# Minibinder design against a TIGR03086 family protein

The target was a TIGR03086 family metal-binding protein from Sphaerisporangium aureirubrum.

Target sequence: TVTSLRPVWREVLAASYRALESSVAGVRDGQWDNGTPCSEWTVTQVVQHAAGDQLGYAMMLGVGSGPAYDPFSPSGVVDGTAAELVKDAVERAAAAWAAVSDDTETVATPLPHGDLPTSVAAVMCALDAAVHAWDIAIATGRPSPLDDELAGHLLTAARGIVEPLRQWGAYAPVVEA

Starting binder: DDDDENEEAREELIEVMEALFEFLKKVEENDDLTEKEKKQILFFFRSFLRFLARIFKEIGGDDEEVDALMEYL

Here is the predicted structure of the unmutated complex.
């Protein structure tokens, strides 16, 4: 439930961000154009997408103006390096989440659901980072960055968000169209 | 009793994956969402389902069970 997520969501975010940065740091020069498990995207494109999503979360929390590109149409070409792109995005997103007080009940998100309970939004943001850390590691022949502790946190988080998402899709008919 | 514990975890993972699949079907059918919004939601949760399928296989899950669920997507 959302209540069970409140004591751990900051740890889940921090672990997910470490995983993402670690996976990106492990990419070797010849691997940036490798395909990934993420649809038709190369490693560079996955990095652009993941960084863009984090910048979007940061913007909705009041930090920065979001990505300068559409994260769902990543070009595969980065000004500077992909490592610098993701480092900047994680720093901004981490700062944004650090500024959210423990008393904040809901936060704005870039998701079409609108505002979500703080712990649910944070966990969805963390899952985004962790999933793409995994995609990058697999694409580059590295071990999964998801150790037992992180995988346990993410599975607990997944259980906690399923019922809110099911309720949103199943029980809240759209009456304001 | 390791097999019993893993069996319970596998069953729980399947239930989570099925619930997410049902959610994604409702997203696809939701006329109040723009096509861009649908693509964003579907992309993230399909990626998350691939992650959960990986965990399921690591704890002894049957490849055919995962493949059948993922084909439905």
């Amino acid at each position: 439930t959302v209540t069970s997520l409140r004591p751990v969501w900051r740890e889940v975010l921090a672990a997910s961000y470490r995983a993402l940065e670690s996976s990106v740091a492990g990419v070797r020069d010849g691997q940036w154009d490798n395909g990934t498990p993420c649809s038709e995207w190369t490693v560079t494109q996955v990095v652009q997408h993941a960084a863009g999503d984090q910048l979007g979360y940061a913007m909705m929390l009041g930090v920065g103006s979001g990505p300068a590109y559409d994260p769902f149409s990543p070009s595969g070409v980065v000004d500077g390096t992909a490592a610098e792109l993701v480092k900047d995005a994680v720093e901004r997103a981490a700062a944004a989440w650090a500024a959210v007080s423990d008393d904040t009940e809901t936060v704005a998100t870039p998701l079409p659901h609108g505002d979500l309970p703080t712990s649910v939004a944070a966990v969805m943001c963390a899952l985004d980072a962790a999933v793409h850390a995994w995609d990058i590691a697999i694409a580059t022949g590295r071990p999964s960055p998801l150790d037992d502790e992180l995988a346990g946190h993410l599975l607990t988080a997944a259980r906690g968000i399923v019922e809110p998402l099911r309720q949103w899709g199943a029980y809240a008919p759209v009456v304001e169209a | 009793d390791d097999d019993d514990e893993n069996e319970e975890a596998r069953e729980e993972l399947i239930e989570v994956m099925e619930a997410l699949f049902e959610f994604l079907k409702k997203v696809e059918e939701n006329d109040d969402l723009t096509e861009k919004e649908k693509k964003q939601i579907l992309f993230f949760f399909r990626s998350f389902l691939r992650f959960l399928a990986r965990i399921f296989k690591e704890i002894g899950g049957d490849d055919e069970e995962v493949d059948a669920l993922m084909e439905y997507l």

All structures and effects on binding below were computed from a model of the interface, and none was measured.

## Helices 1 and 2 of the binder

The first variant combined A to V at position 19, Q to R at 40 and F to L at 44, and ranked level with the starting design. V19 settled against target L165 and R166, and R40 still lay on target F72. The smaller L44 lost the phenylalanine's packing on target L127 and D128.

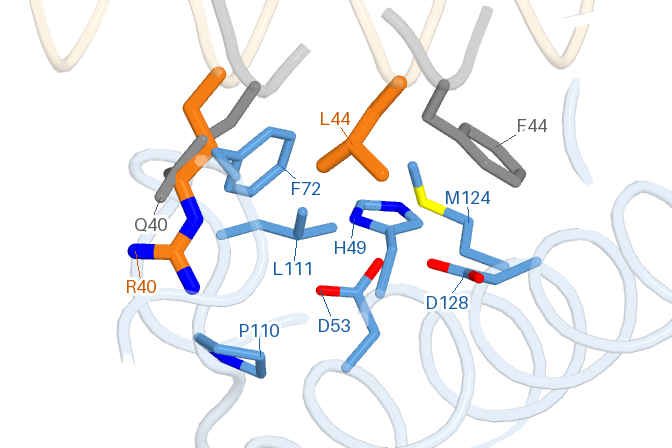
F44L and Q40R near target F72, L111 and D128, with old side chains gray, new ones orange and target residues blue. Only one of the repeated predictions is pictured each time, with dashes for its possible hydrogen bonds; the text follows the consensus of the predictions, so the two can differ.

V to F at position 16, K to Y at 36 and F to T at 43 left predicted binding unchanged. F16 spread over target A158, I161 and V162, and Y36 hydrogen-bonded to target D70. These gains may have offset T43's loss of target C38, H49 and H132.

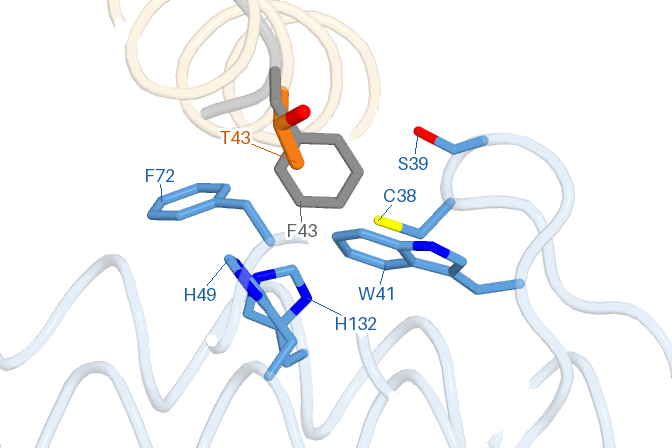
F43T beside target C38, W41, H49, F72 and H132.

L to A at position 13 also had a neutral predicted effect. Alanine no longer reached target L155, suggesting that this hydrophobic contact was dispensable.

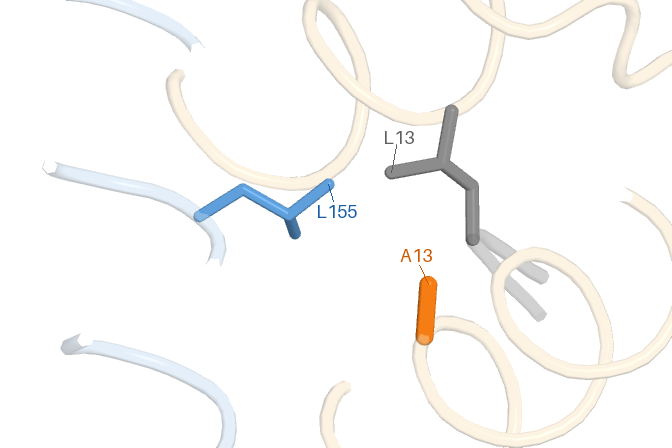
L13A beside target L155.

With N to D at position 30, F to N at 43 and R to E at 50, the ranking held steady. N43 kept only target F72, and the charge reversal at 50 removed a salt bridge to target D135. The binder shifted and its S47 hydrogen-bonded to target D128, perhaps compensating.

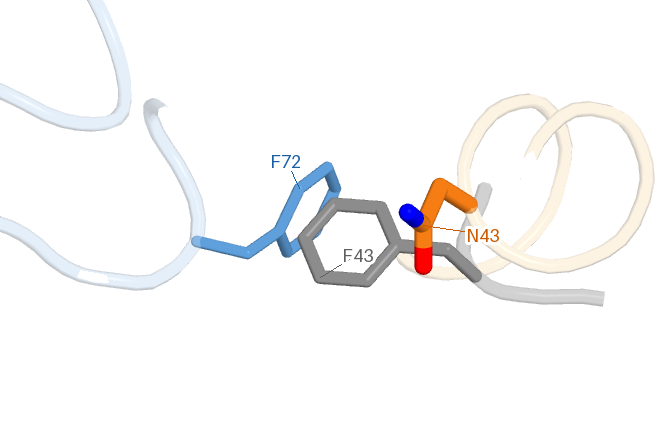
F43N near target F72, with the old binder laid onto the new pose.

## Helix 2 along the target surface

I to T at position 41 with F to L at 51 was predicted to bind better, and became the incumbent. T41 drew back from target P112. L51 kept target L146 and L154 and added A130, V131 and W134. A branched aliphatic chain may fit this hydrophobic patch better than a flat ring, though neither substitution was tested alone.

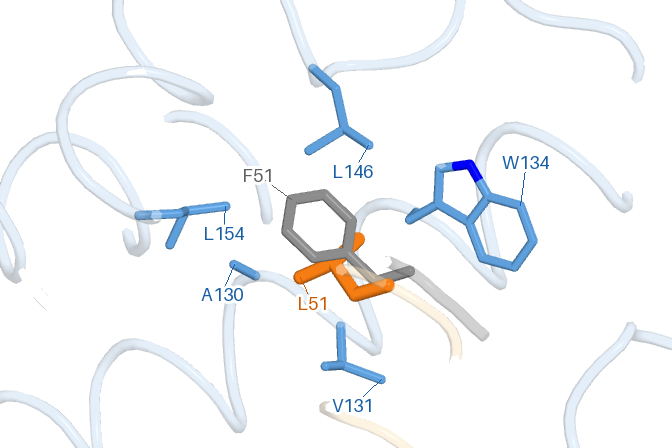
F51L among target A130, V131, W134, L146 and L154.

The next variant, E to R at position 15, F to Y at 43 and L to R at 51, ranked far lower. The model could not place the binder reliably, so its contacts were uninformative. Burying a charge in the hydrophobic patch around binder position 51 is one plausible cause.

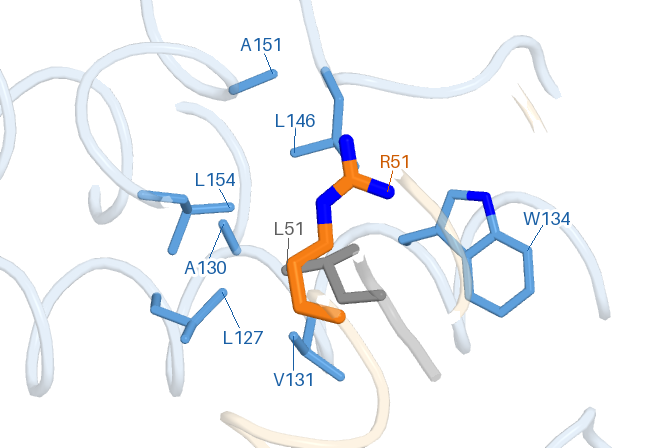
L51R near target L127, V131, W134 and L154.

E to T at position 37 and E to R at 58 made no appreciable difference to predicted binding. T37 stayed on target P112. R58 formed a salt bridge with target D148 and a hydrogen bond to the L146 backbone, while binder R54 lost L146. Exposed polar pairs often gain little because water competes for them.

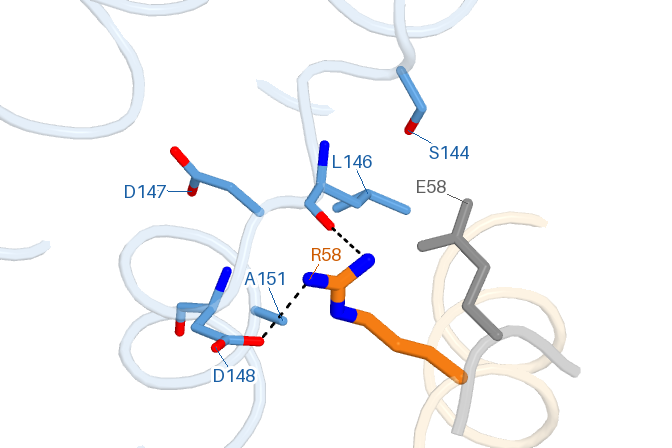
E58R beside target L146, D147 and D148.

Q to R at position 40 with F to L at 48 improved the modelled interface and was carried forward. R40 added a salt bridge to target D70 while staying on F72. L48 kept target L127 but gave up A158 and I161. The bridge, absent when R40 appeared in the first variant, may have helped, but its share was not isolated.

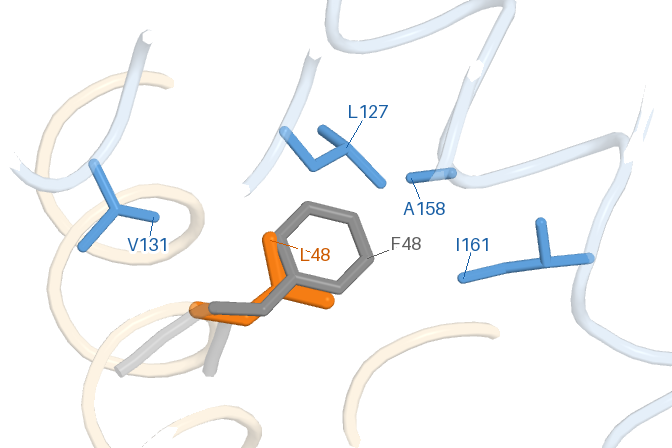
F48L near target L127, V131, A158 and I161.

I to F at position 59 ranked alongside the incumbent. The ring reached target L155, where isoleucine had no lasting contact, but binder L52 and I55 lost target A158 and A151 respectively, a possible trade-off.

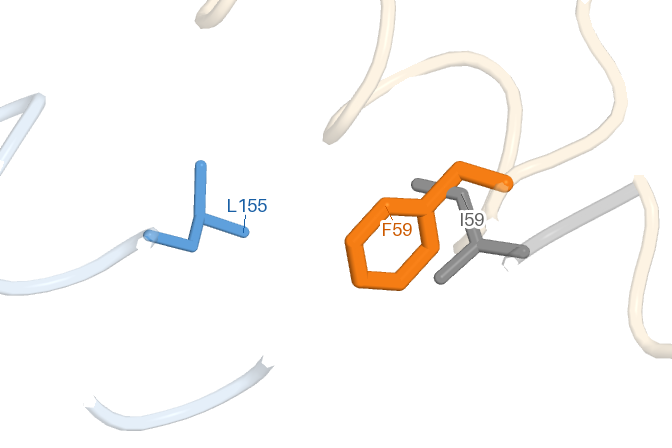
I59F beside target L155.

Predicted binding was similarly unmoved by L to Q at position 48 and R to M at 54. Q48 still rested on target L127, and M54 on target W134 and L146. Position 54 therefore appeared not to need a charge.

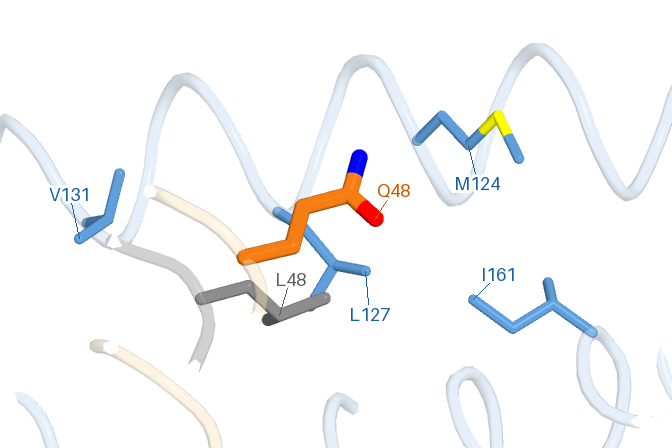
L48Q near target M124, L127, V131 and I161.

## Around target L165 and W134

F to Q at position 23 neither raised nor lowered the ranking. The ring had covered target L165, W168 and G169, whereas glutamine only grazed R166 and Y171. The contacts did not explain why this loss was tolerated.

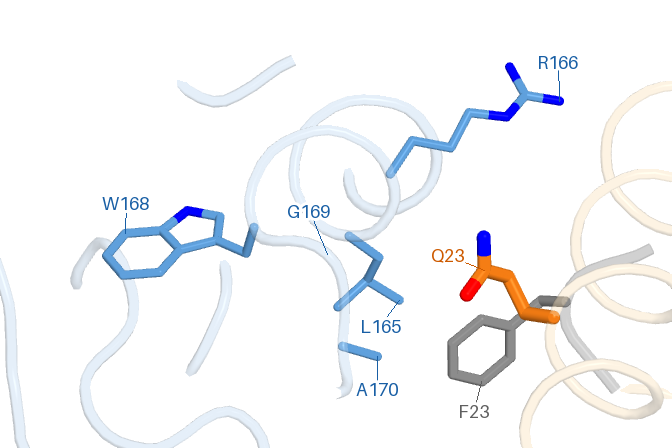
F23Q near target L165, R166, W168 and G169.

R to A at position 54 was predicted to bind more tightly, giving a new incumbent. Alanine kept target W134 and let go of L146. Since methionine had brought no gain in its variant, a short side chain may suit this spot by sitting against the tryptophan with no flexible chain to immobilize.

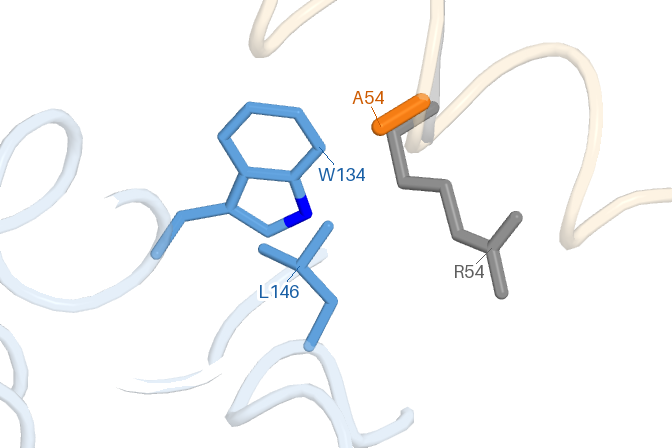
R54A beside target W134 and L146.

A to Q at position 19, A to I at 53 and I to F at 59 together ranked higher, and all were kept. Q19 lay on target V162 as alanine had, I53 made no stable target contact, and F59 now met target A151. F59 alone had been neutral in an earlier background, so the source of the gain was unclear.

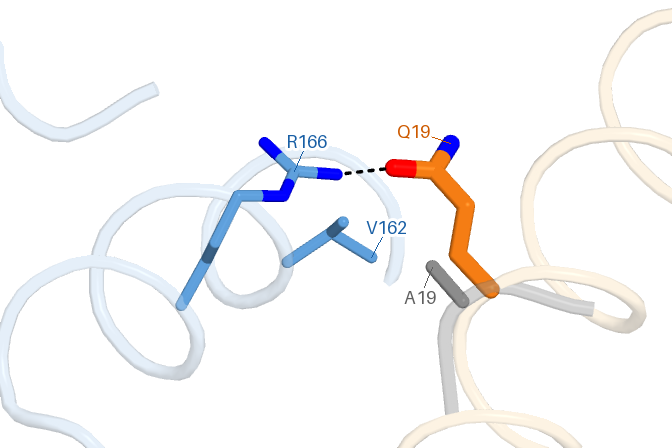
A19Q beside target V162 and R166.

## Around target R159, D135 and L146

The modelled interface deteriorated with E to V at position 12 and R to Q at 50. Their salt bridges, to target R159 and D135 respectively, both disappeared, although binder E8 picked up R159. Lost charge pairing may explain the decline, but E50 had earlier been tolerated in a shifted pose, so position 50 could not be blamed alone.

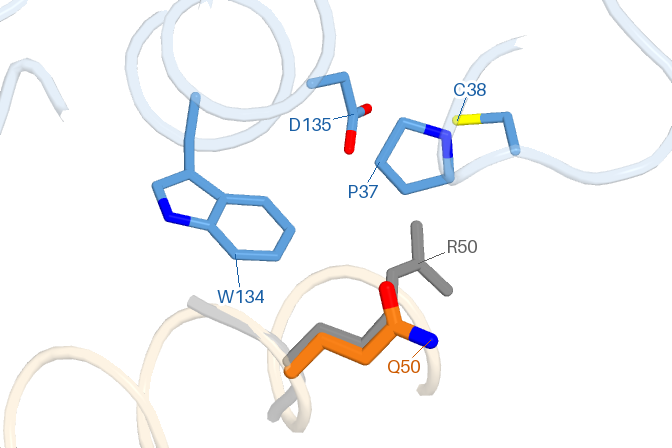
R50Q near target P37, C38, W134 and D135.

For L to A at position 13, F to M at 23 and E to V at 58, the predicted effect was positive, and this variant became the incumbent. A13, previously neutral alone, eased off target L155. M23 lay across target V162, L165 and R166, and V58 nestled against target L146, D148 and A151. Replacing an acid near D148 with a small hydrophobic residue plausibly contributed, as may methionine's flexibility.

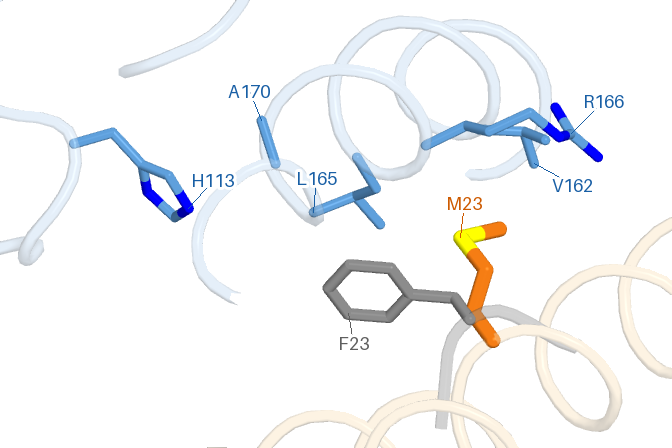
F23M near target V162, L165, R166 and A170.

## Helix 2 around target V131 and F72

Q to V at position 19, D to Y at 32 and S to P at 47 were predicted to bind much more weakly. V19 lost glutamine's hydrogen bond to target R166, and Y32 stayed clear of the target. P47 still touched target V131, but binder F43 lost target C38 and H132. Proline lacks the backbone NH that a helix needs, so distortion of helix 2 was a likely factor.

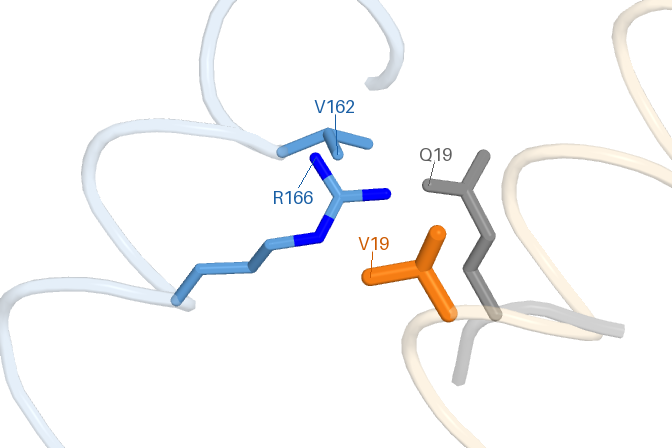
Q19V beside target V162 and R166.

F to N at position 44, L to F at 51 and L to P at 52 ranked far below the incumbent. N44 abandoned target M124 and L165, while F51 kept the leucine's contacts and added target L146 and L154. P52 lost a faint contact with target L155 and A158. The proline, the polar residue at 44 and the returning ring could each have contributed.

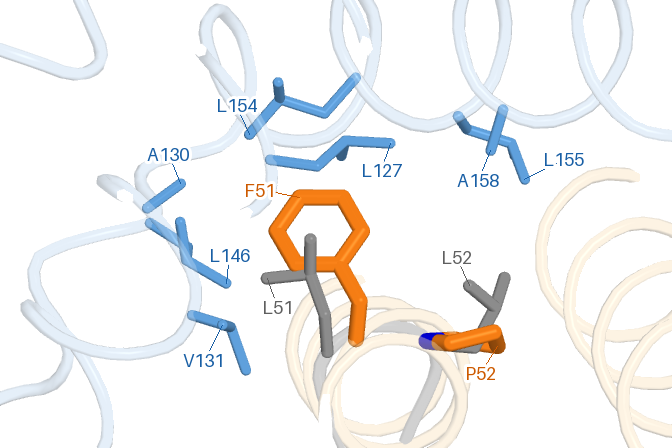
L51F and L52P near target L127, V131, L154 and A158.

F to I at position 43 was predicted to bind about as well as the incumbent and was not adopted. Isoleucine retained target W41 and F72 but lost C38, H49 and H132. As with threonine and asparagine earlier, filling this pocket seemed optional.

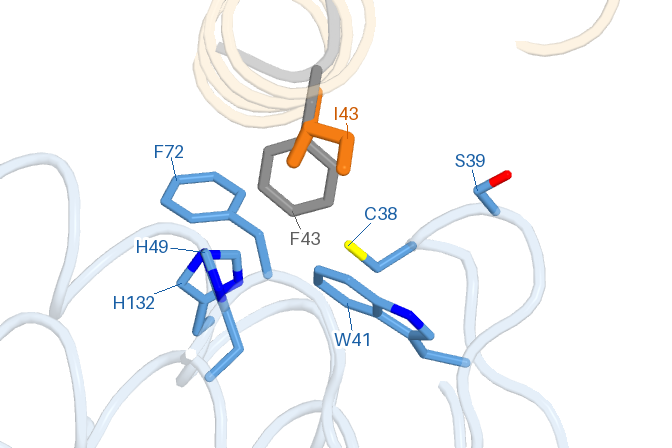
F43I beside target C38, W41, H49, F72 and H132.

## What the target wants from a binder

The best design was the incumbent that introduced A13, M23 and V58. It ranked far above the start, with a confidently predicted interface.

Final binder: DDDDENEEAREEAIEVMEQLFEMLKKVEENDDLTEKEKKRTLFFFRSLLRLLIAIFKVFGGDDEEVDALMEYL

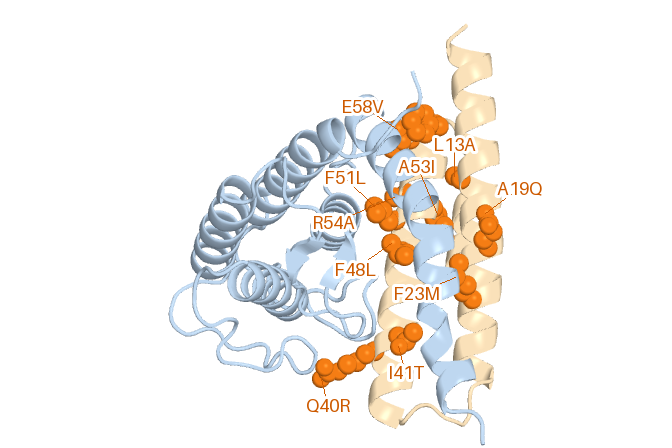
The final complex, with the target pale blue, the binder pale orange and side chains that differ from the start as orange spheres.

The predictions favored an intact helix 2 presenting mostly modest hydrophobic side chains. Binder L48 and L51 covered target L127, A130 and V131, while I55, V58 and F59 covered the patch around target L146, A151 and L154. The clearest single preference was alanine at binder position 54, against target W134. Binder F44 and M23 supplied hydrophobic cover for target L165.

Around this core, the favored design paired binder E12 with target R159, R40 with D70 and R50 with D135, and hydrogen-bonded Q19 to R166. Binder positions 13, 23 and 43 tolerated smaller side chains.

The predictions argued against prolines within helix 2, arginine at binder position 51, and removing the charges at 12 and 50 together, although each warning came from variants with several substitutions.